User: A tyrosine sits amid the largely hydrophobic helical site on our target, a helix-turn-helix domain protein from Clostridia.

The target is: MIGERLAMLRNEKKLTMRAIGKLVGVSDAAWVKYEKNRAEPSIATLCKAAELFNVSLDYLMGRTNIRDPKLVDTANIQNVFLKEFEESTIGDTSKFFYLFETLSGAIGLIKNEKVTEAEFQLLLKMLSDLIIYFNDIHSMKEETSVLNKRVFDYHATTAADMLHDLHRLLELTFITDDSEKQP

The starting minibinder is: MSEFNVTKEEVLEAFDEVRRKKREAKESGGDPEAVIEWKIAFIEAFIYALLLIIQERRRRRRRR

The predicted pose of the binder on its target:
């Protein structure tokens, strides 16, 4: 869980337990417990670790496999998908590369138009959720499912949450307008 | 402007595929491969829907 990612990131930077503890403001003993999942770091410690390792809190918490928080902006999304699609074993990935590239371009076009802050932030969240949802497929292929009903229920819940955001976008975009009268 | 053109029919067809793949995944008892195929169909349909919304928003701003 969190501890495995912390250990991996520390080893990549070639830091000792004492060195990382100094950098994030905890004892080496405390850090050992975090890496072994025997204690949970505070939010402040996680934020310092995320900054030190240049990763998102979502990555540290296992909610995404995307390490760089700056990869969410439009310019970097295409590069992320090129790498994912070249390394992917998900069958025909060229269609999804085209779709994601087109979507990121479309969001970029809206950025240059008068879009409400609420609309733009929702679009960015929906794009981020799509990236996370797609990348979960790698985890599914690498892990043997223990309970298939739980796998189904998990993804049904995630899909429902994403569809809720789609509905919110429709409300923000069209309901304050006469758009429903002109399909 | 002409870089993408998503139709309502394409969105409807994509969600029909989502429903079919969801049913197959449920009938399989949540088999990971079937769930992955359902996720893939859902991602496609979701992107098509987003593109249609963006396209219609931009069309309405230009019609004024």
């Amino acid at each position: 869980m969190i501890g495995e990612r912390l250990a991996m990131l520390r080893n990549e930077k070639k830091l000792t337990m004492r060195a990382i503890g100094k950098l994030v403001g905890v004892s080496d003993a405390a850090w050992v417990k975090y890496e072994k999942n025997r204690a949970e770091p505070s939010i402040a410690t996680l934020c310092k670790a995320a900054e030190l390792f240049n990763v998102s809190l979502d990555y540290l918490m296992g909610r995404t496999n995307i390490r760089d928080p700056k990869l969410v902006d439009t310019a970097n999304i295409q590069n992320v998908f090129l790498k994912e699609f070249e390394e992917s074993t998900i069958g025909d990935t060229s269609k999804f590369f085209y779709l994601f590239e087109t979507l990121s371009g479309a969001i970029g076009l809206i950025k240059n138009e008068k879009v409400t802050e609420a609309e733009f932030q929702l679009l960015l969240k929906m794009l981020s959720d799509l990236i996370i949802y797609f990348n979960d497929i790698h985890s599914m292929k690498e892990e043997t499912s223990v309970l298939n009903k739980r796998v189904f229920d998990y993804h049904a819940t995630t899909a429902a949450d994403m569809l809720h955001d789609l509905h919110r976008l429709l409300e923000l975009t069209f309901i304050t307008d006469d758009s429903e009268k002109q399909p | 402007m002409s870089e993408f053109n998503v139709t309502k029919e394409e969105v409807l067809e994509a969600f029909d595929e989502v429903r079919r793949k969801k049913r197959e995944a449920k009938e399989s008892g949540g088999d990971p491969e079937a769930v992955i195929e359902w996720k893939i169909a859902f991602i496609e349909a979701f992107i098509y829907a987003l593109l249609l919304i963006i396209q219609e928003r931009r069309r309405r701003r230009r019609r004024r």

How does the binder meet that tyrosine?

Model: Its second helix lies along the site, with K39, F42 and I43 against the target's Y133. All structures and outcomes here are computed, not measured. Each candidate is compared with the reference, the best design so far.

User: Do the binder replacements E44->M, F46->A and I53->V make the association less stable?

Model: Yes, far less stable in the prediction, with no reliable pose. The candidate gives up E44's salt bridge to target K95, F46's ring against target M126, L130, M162 and L166, and some bulk beside target L169. Their separate costs are unclear.

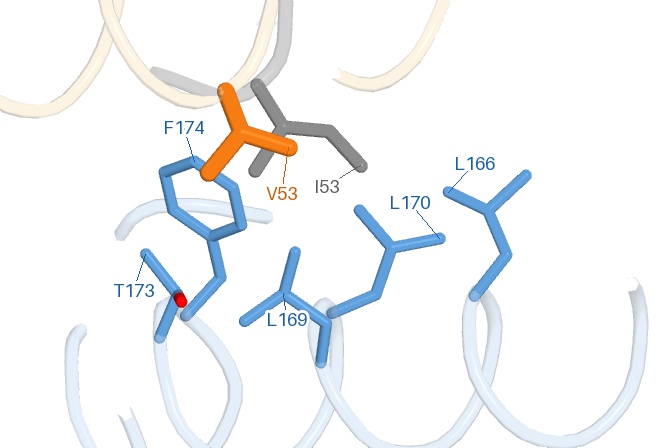
I53->V overlaid on the reference pose near target L166, L169 and L170, with the old side chain gray, the new orange and the target blue. Only one of the repeated predictions is pictured each time, with dashes for its possible hydrogen bonds; the text follows the consensus of the predictions, so the two can differ.

User: Do V35->L, I36->M and R58->K tighten or loosen the modelled complex?

Model: They loosen it greatly, leaving the pose uncertain. In the reference, V35 and I36 touch target M140, while R58 pairs with target E113. Longer side chains may crowd the M140 patch.

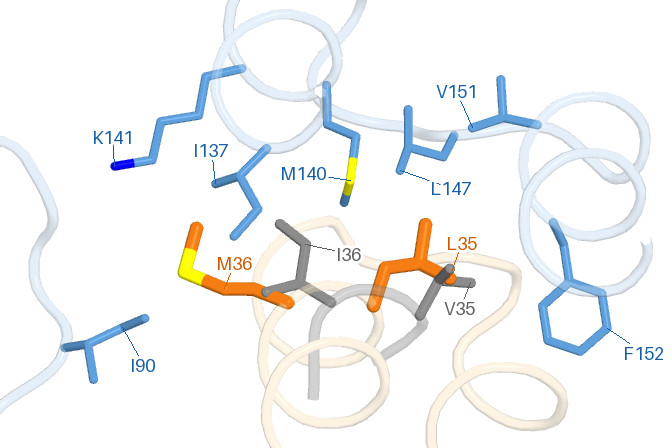
V35->L and I36->M near target I137, M140 and F152.

User: Consider W38->Y with K39->M. Do they raise, lower or preserve binding?

Model: They sharply lower predicted binding, and no dependable pose emerges. W38 rests on target F152, H155 and A156. K39 hydrogen-bonds to target H155 and the Y133 backbone, which methionine's side chain cannot reproduce.

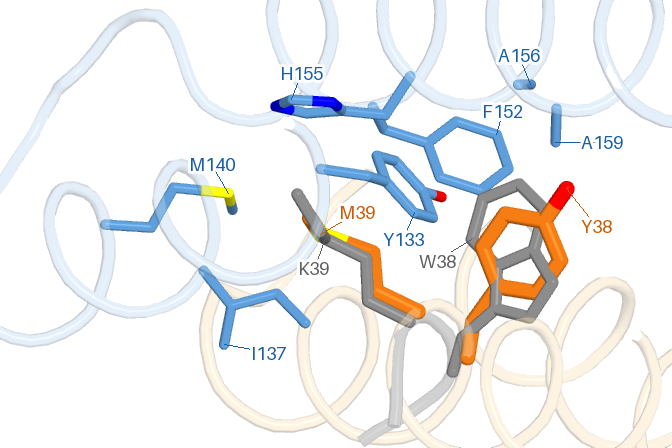
K39->M and W38->Y near target Y133, F152 and H155.

User: With K39->T and F42->T, would the binder hold on more firmly?

Model: No, far less firmly in the model, which cannot place it confidently. Threonine is probably too short to reach K39's partners or fill F42's space among target Y133, A159, M162 and L163.

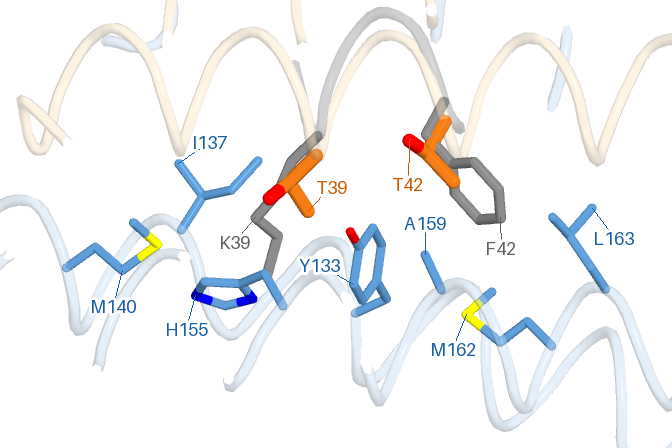
K39->T and F42->T on the reference pose near target Y133, H155 and M162.

User: Could G30->T with E56->Q weaken the interaction?

Model: Unlikely; predicted binding stays similar. T30, in a loop, gains contact with target F152 as binder A25 and V35 lose it, and Q56 touches target F174 as glutamate does. The starting design remains the reference.

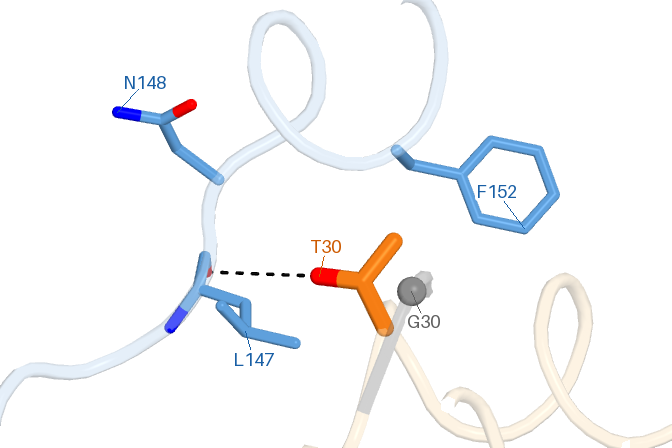
G30->T near target L147, N148 and F152.

User: Do W38->F, I40->E and I53->V destabilize the association?

Model: No, the computed association becomes more stable, making this the new reference. Each touches less of the target: F38 keeps A156, E40 keeps F96, and V53 keeps L169 and L170. Elsewhere, binder K39 gains a salt bridge to target D136, and binder G29 a backbone hydrogen bond to target N148. Better seating may explain the gain, but no replacement can be singled out.

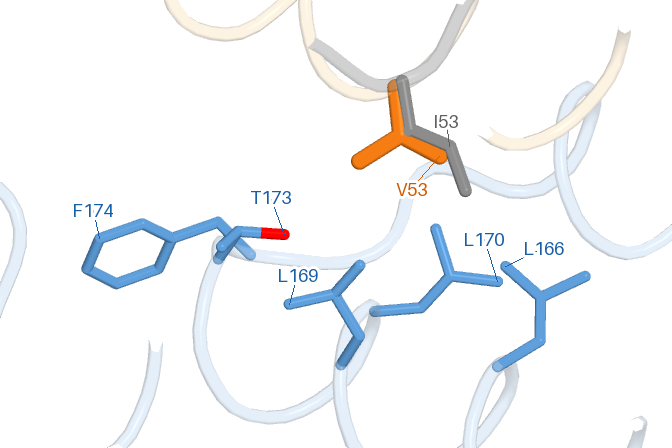
I53->V near target L169, L170 and F174.

User: In the model, does R57->W tighten or loosen the complex?

Model: It tightens it and is carried forward. Arginine forms a salt bridge with target E119 and a hydrogen bond to the target's K114 backbone. Tryptophan instead lies against target I110, V115, E119, L123 and L169 and hydrogen-bonds to T173. Burying a broad ring in this mostly nonpolar pocket apparently outweighs the lost charge pair.

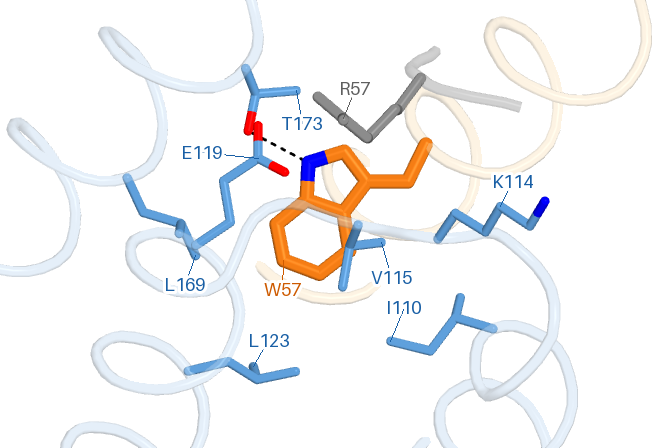
R57->W among target I110, V115, L123, L169 and T173.

User: What do P32->E, F42->L and R61->K do to binding?

Model: They lower it greatly in the prediction, with no trustworthy pose. P32 touches target L147, R61 bonds to the target's K114 backbone, and F42 sits beside target Y133. Losing that ring is again a suspect, though never tested alone.

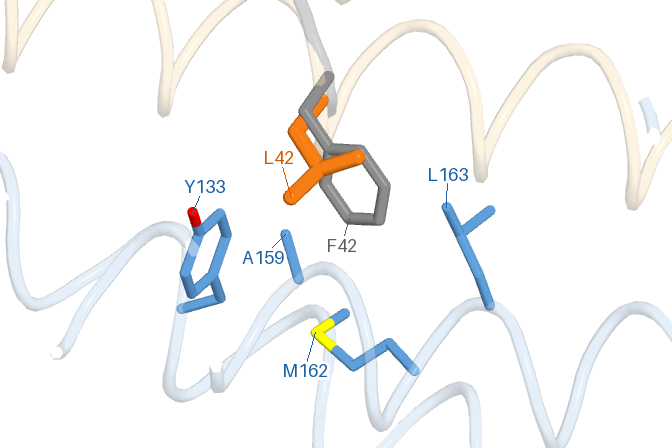
F42->L on the reference pose near target Y133, A159, M162 and L163.

User: Would F38->A give a firmer hold?

Model: No, the modelled hold is about as firm as before. Alanine loses the contact with target A156 and the pose shifts, bringing binder I43 against target I137. The ring seems dispensable, but the reference keeps F38.

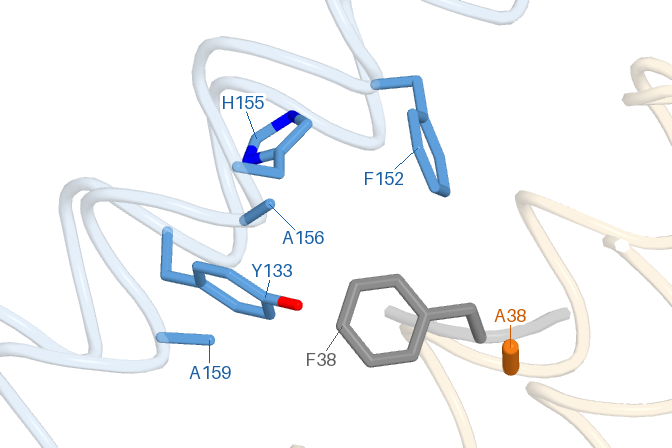
F38->A near target F152, H155 and A156.

User: Could P32->K with E56->Q weaken the interaction?

Model: Unlikely; they are predicted to strengthen it, and both join the reference. K32 keeps proline's contact with target L147 and adds hydrogen bonds to the backbone of target M140, K141 and E143, a helix end where carbonyls suit a positive amine. Q56 retains target T173 and F174 and bonds to D177, which glutamate would tend to repel. Either replacement may contribute.

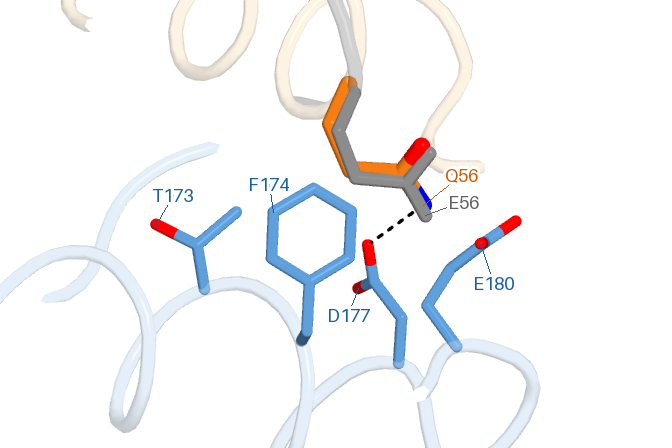
E56->Q near target T173, F174 and D177.

User: Do E40->W and I47->M make the association less stable?

Model: Yes, according to the model. W40 extends beyond target F96 to F81, I90, F134 and I137, but M47 keeps only target L99 and F100, losing L103 and L130. The extra contact may not repay poorer packing at the centre.

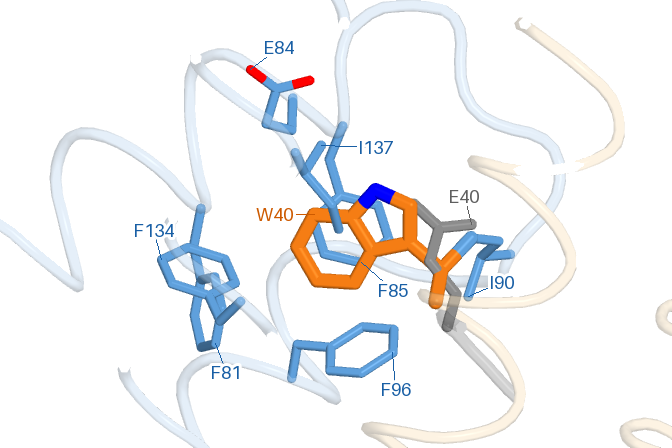
E40->W near target F81, I90, F96, F134 and I137.

User: Does Q56->K tighten or loosen the complex?

Model: Neither; the computed result is much the same, so Q56 stays. Lysine still touches target T173, F174 and D177 without the hydrogen bond to D177, suggesting that bond is not essential.

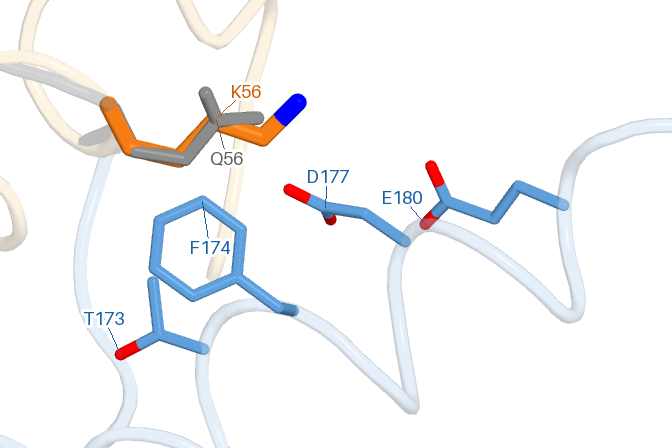
Q56->K near target T173, F174 and D177.

User: Consider K8->F, E40->L and I43->D. Is binding raised, lowered or preserved?

Model: Predicted binding falls steeply, and the pose is unresolved. K8 has no lasting target contact, and E40 touches target F96. I43 nestles among target F96, L130, Y133 and F134, so burying aspartate's charge there is the likeliest problem.

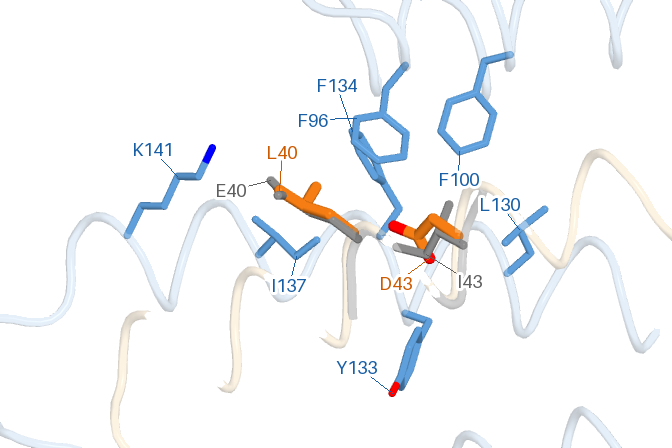
I43->D and E40->L on the reference pose near target F96, L130 and F134.

User: Would G29->A, G30->V and A49->V make the binder grip more firmly?

Model: No, the predicted grip is far weaker, without a convincing pose. G29 makes a backbone hydrogen bond with target K149, G30 only grazes the target, and A49 meets target L166. The loop may need glycine's flexibility, or valine may crowd L166.

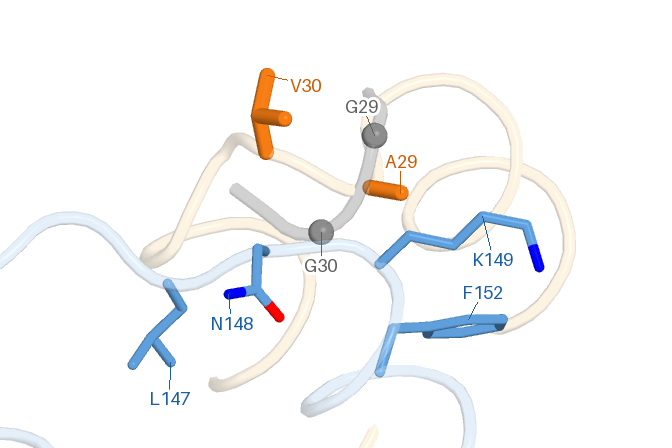
G30->V and G29->A on the reference pose near target N148, K149 and F152.

User: Could I36->V with A49->V weaken the interaction?

Model: Yes, the model has it much weaker. The pose shifts: position 36 leaves target M140 and K141, position 49 leaves target L166, and binder K32 loses its bond to target E143. A49->V recurs from the previous candidate, which casts suspicion on it without isolating it.

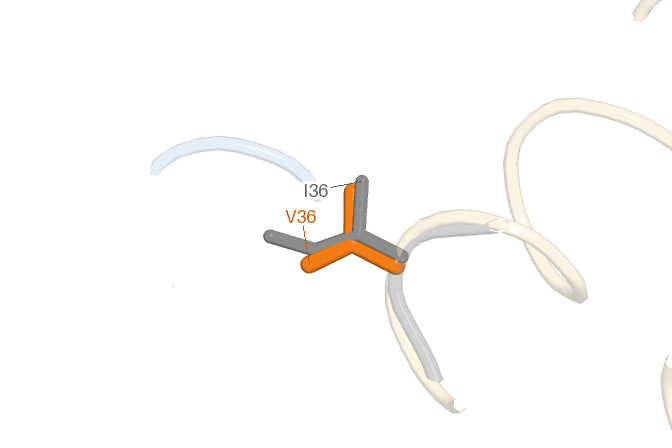
I36->V, with the old binder laid onto the new pose.

User: Does R58->Y destabilize the association?

Model: Yes, it is predicted to be less stable. Tyrosine keeps target L109 and adds G105, but the backbone hydrogen bond to target K114 disappears, as does binder F4's contact with target A106. The rigid ring may nudge the helix out of place.

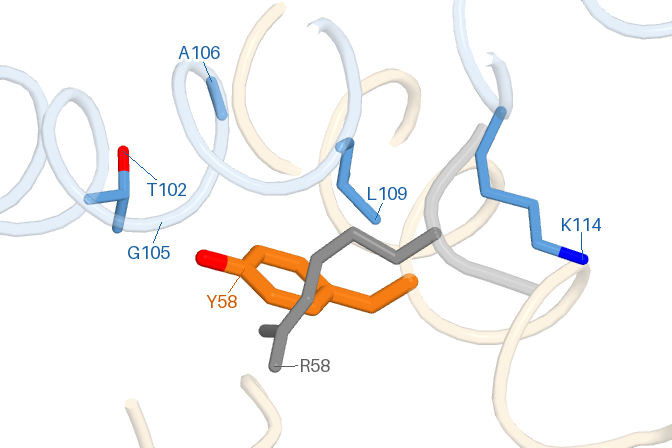
R58->Y near target G105, L109 and K114.

User: And does R58->K tighten or loosen the complex?

Model: Neither appreciably, in the model, so the reference stands. Lysine loses target L109 but preserves the backbone bond to target K114. A flexible, positive side chain seems sufficient here.

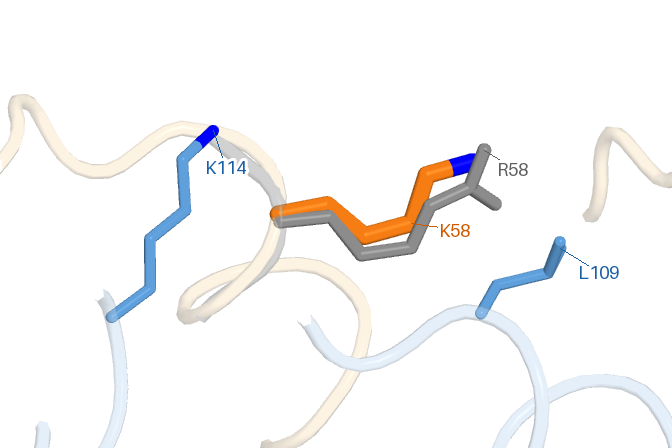
R58->K near target L109 and K114.

User: Which design comes out best overall?

Model: The one carrying P32->K, W38->F, I40->E, I53->V, E56->Q and R57->W. It is predicted to bind far better than the start, with a confidently modelled interface.

Its sequence is: MSEFNVTKEEVLEAFDEVRRKKREAKESGGDKEAVIEFKEAFIEAFIYALLLVIQQWRRRRRRR

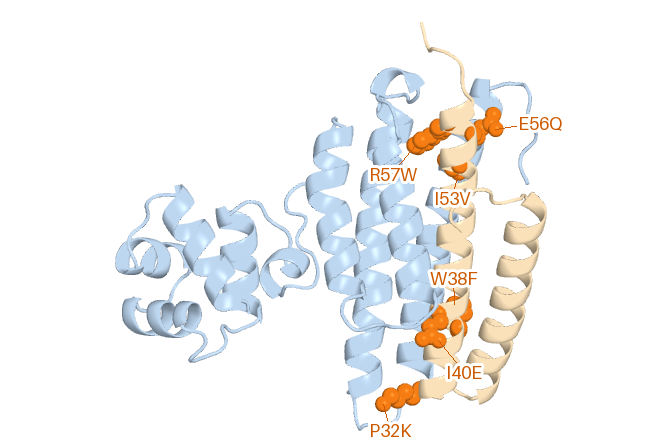
The final complex, with the target pale blue, the binder pale orange and side chains that differ from the start as orange spheres.

User: What does this target want from a binder?

Model: The predictions favor a helix with a hydrophobic centre: aromatic F42 and F46 against target M162, and branched I43 and I47 against target L130. They favor lysines at binder positions 32 and 39, hydrogen-bonding around target M140 and Y133. Most of that evidence comes from grouped replacements; the clearest single gain is tryptophan at binder 57, beside target I110, L123 and L169.

On the binder, position 38 tolerates alanine, 56 takes glutamine or lysine, and 58 prefers arginine or lysine to tyrosine. The predictions caution against shrinking the central rings, burying charge at 43, and adding bulk at 49 or to both loop glycines.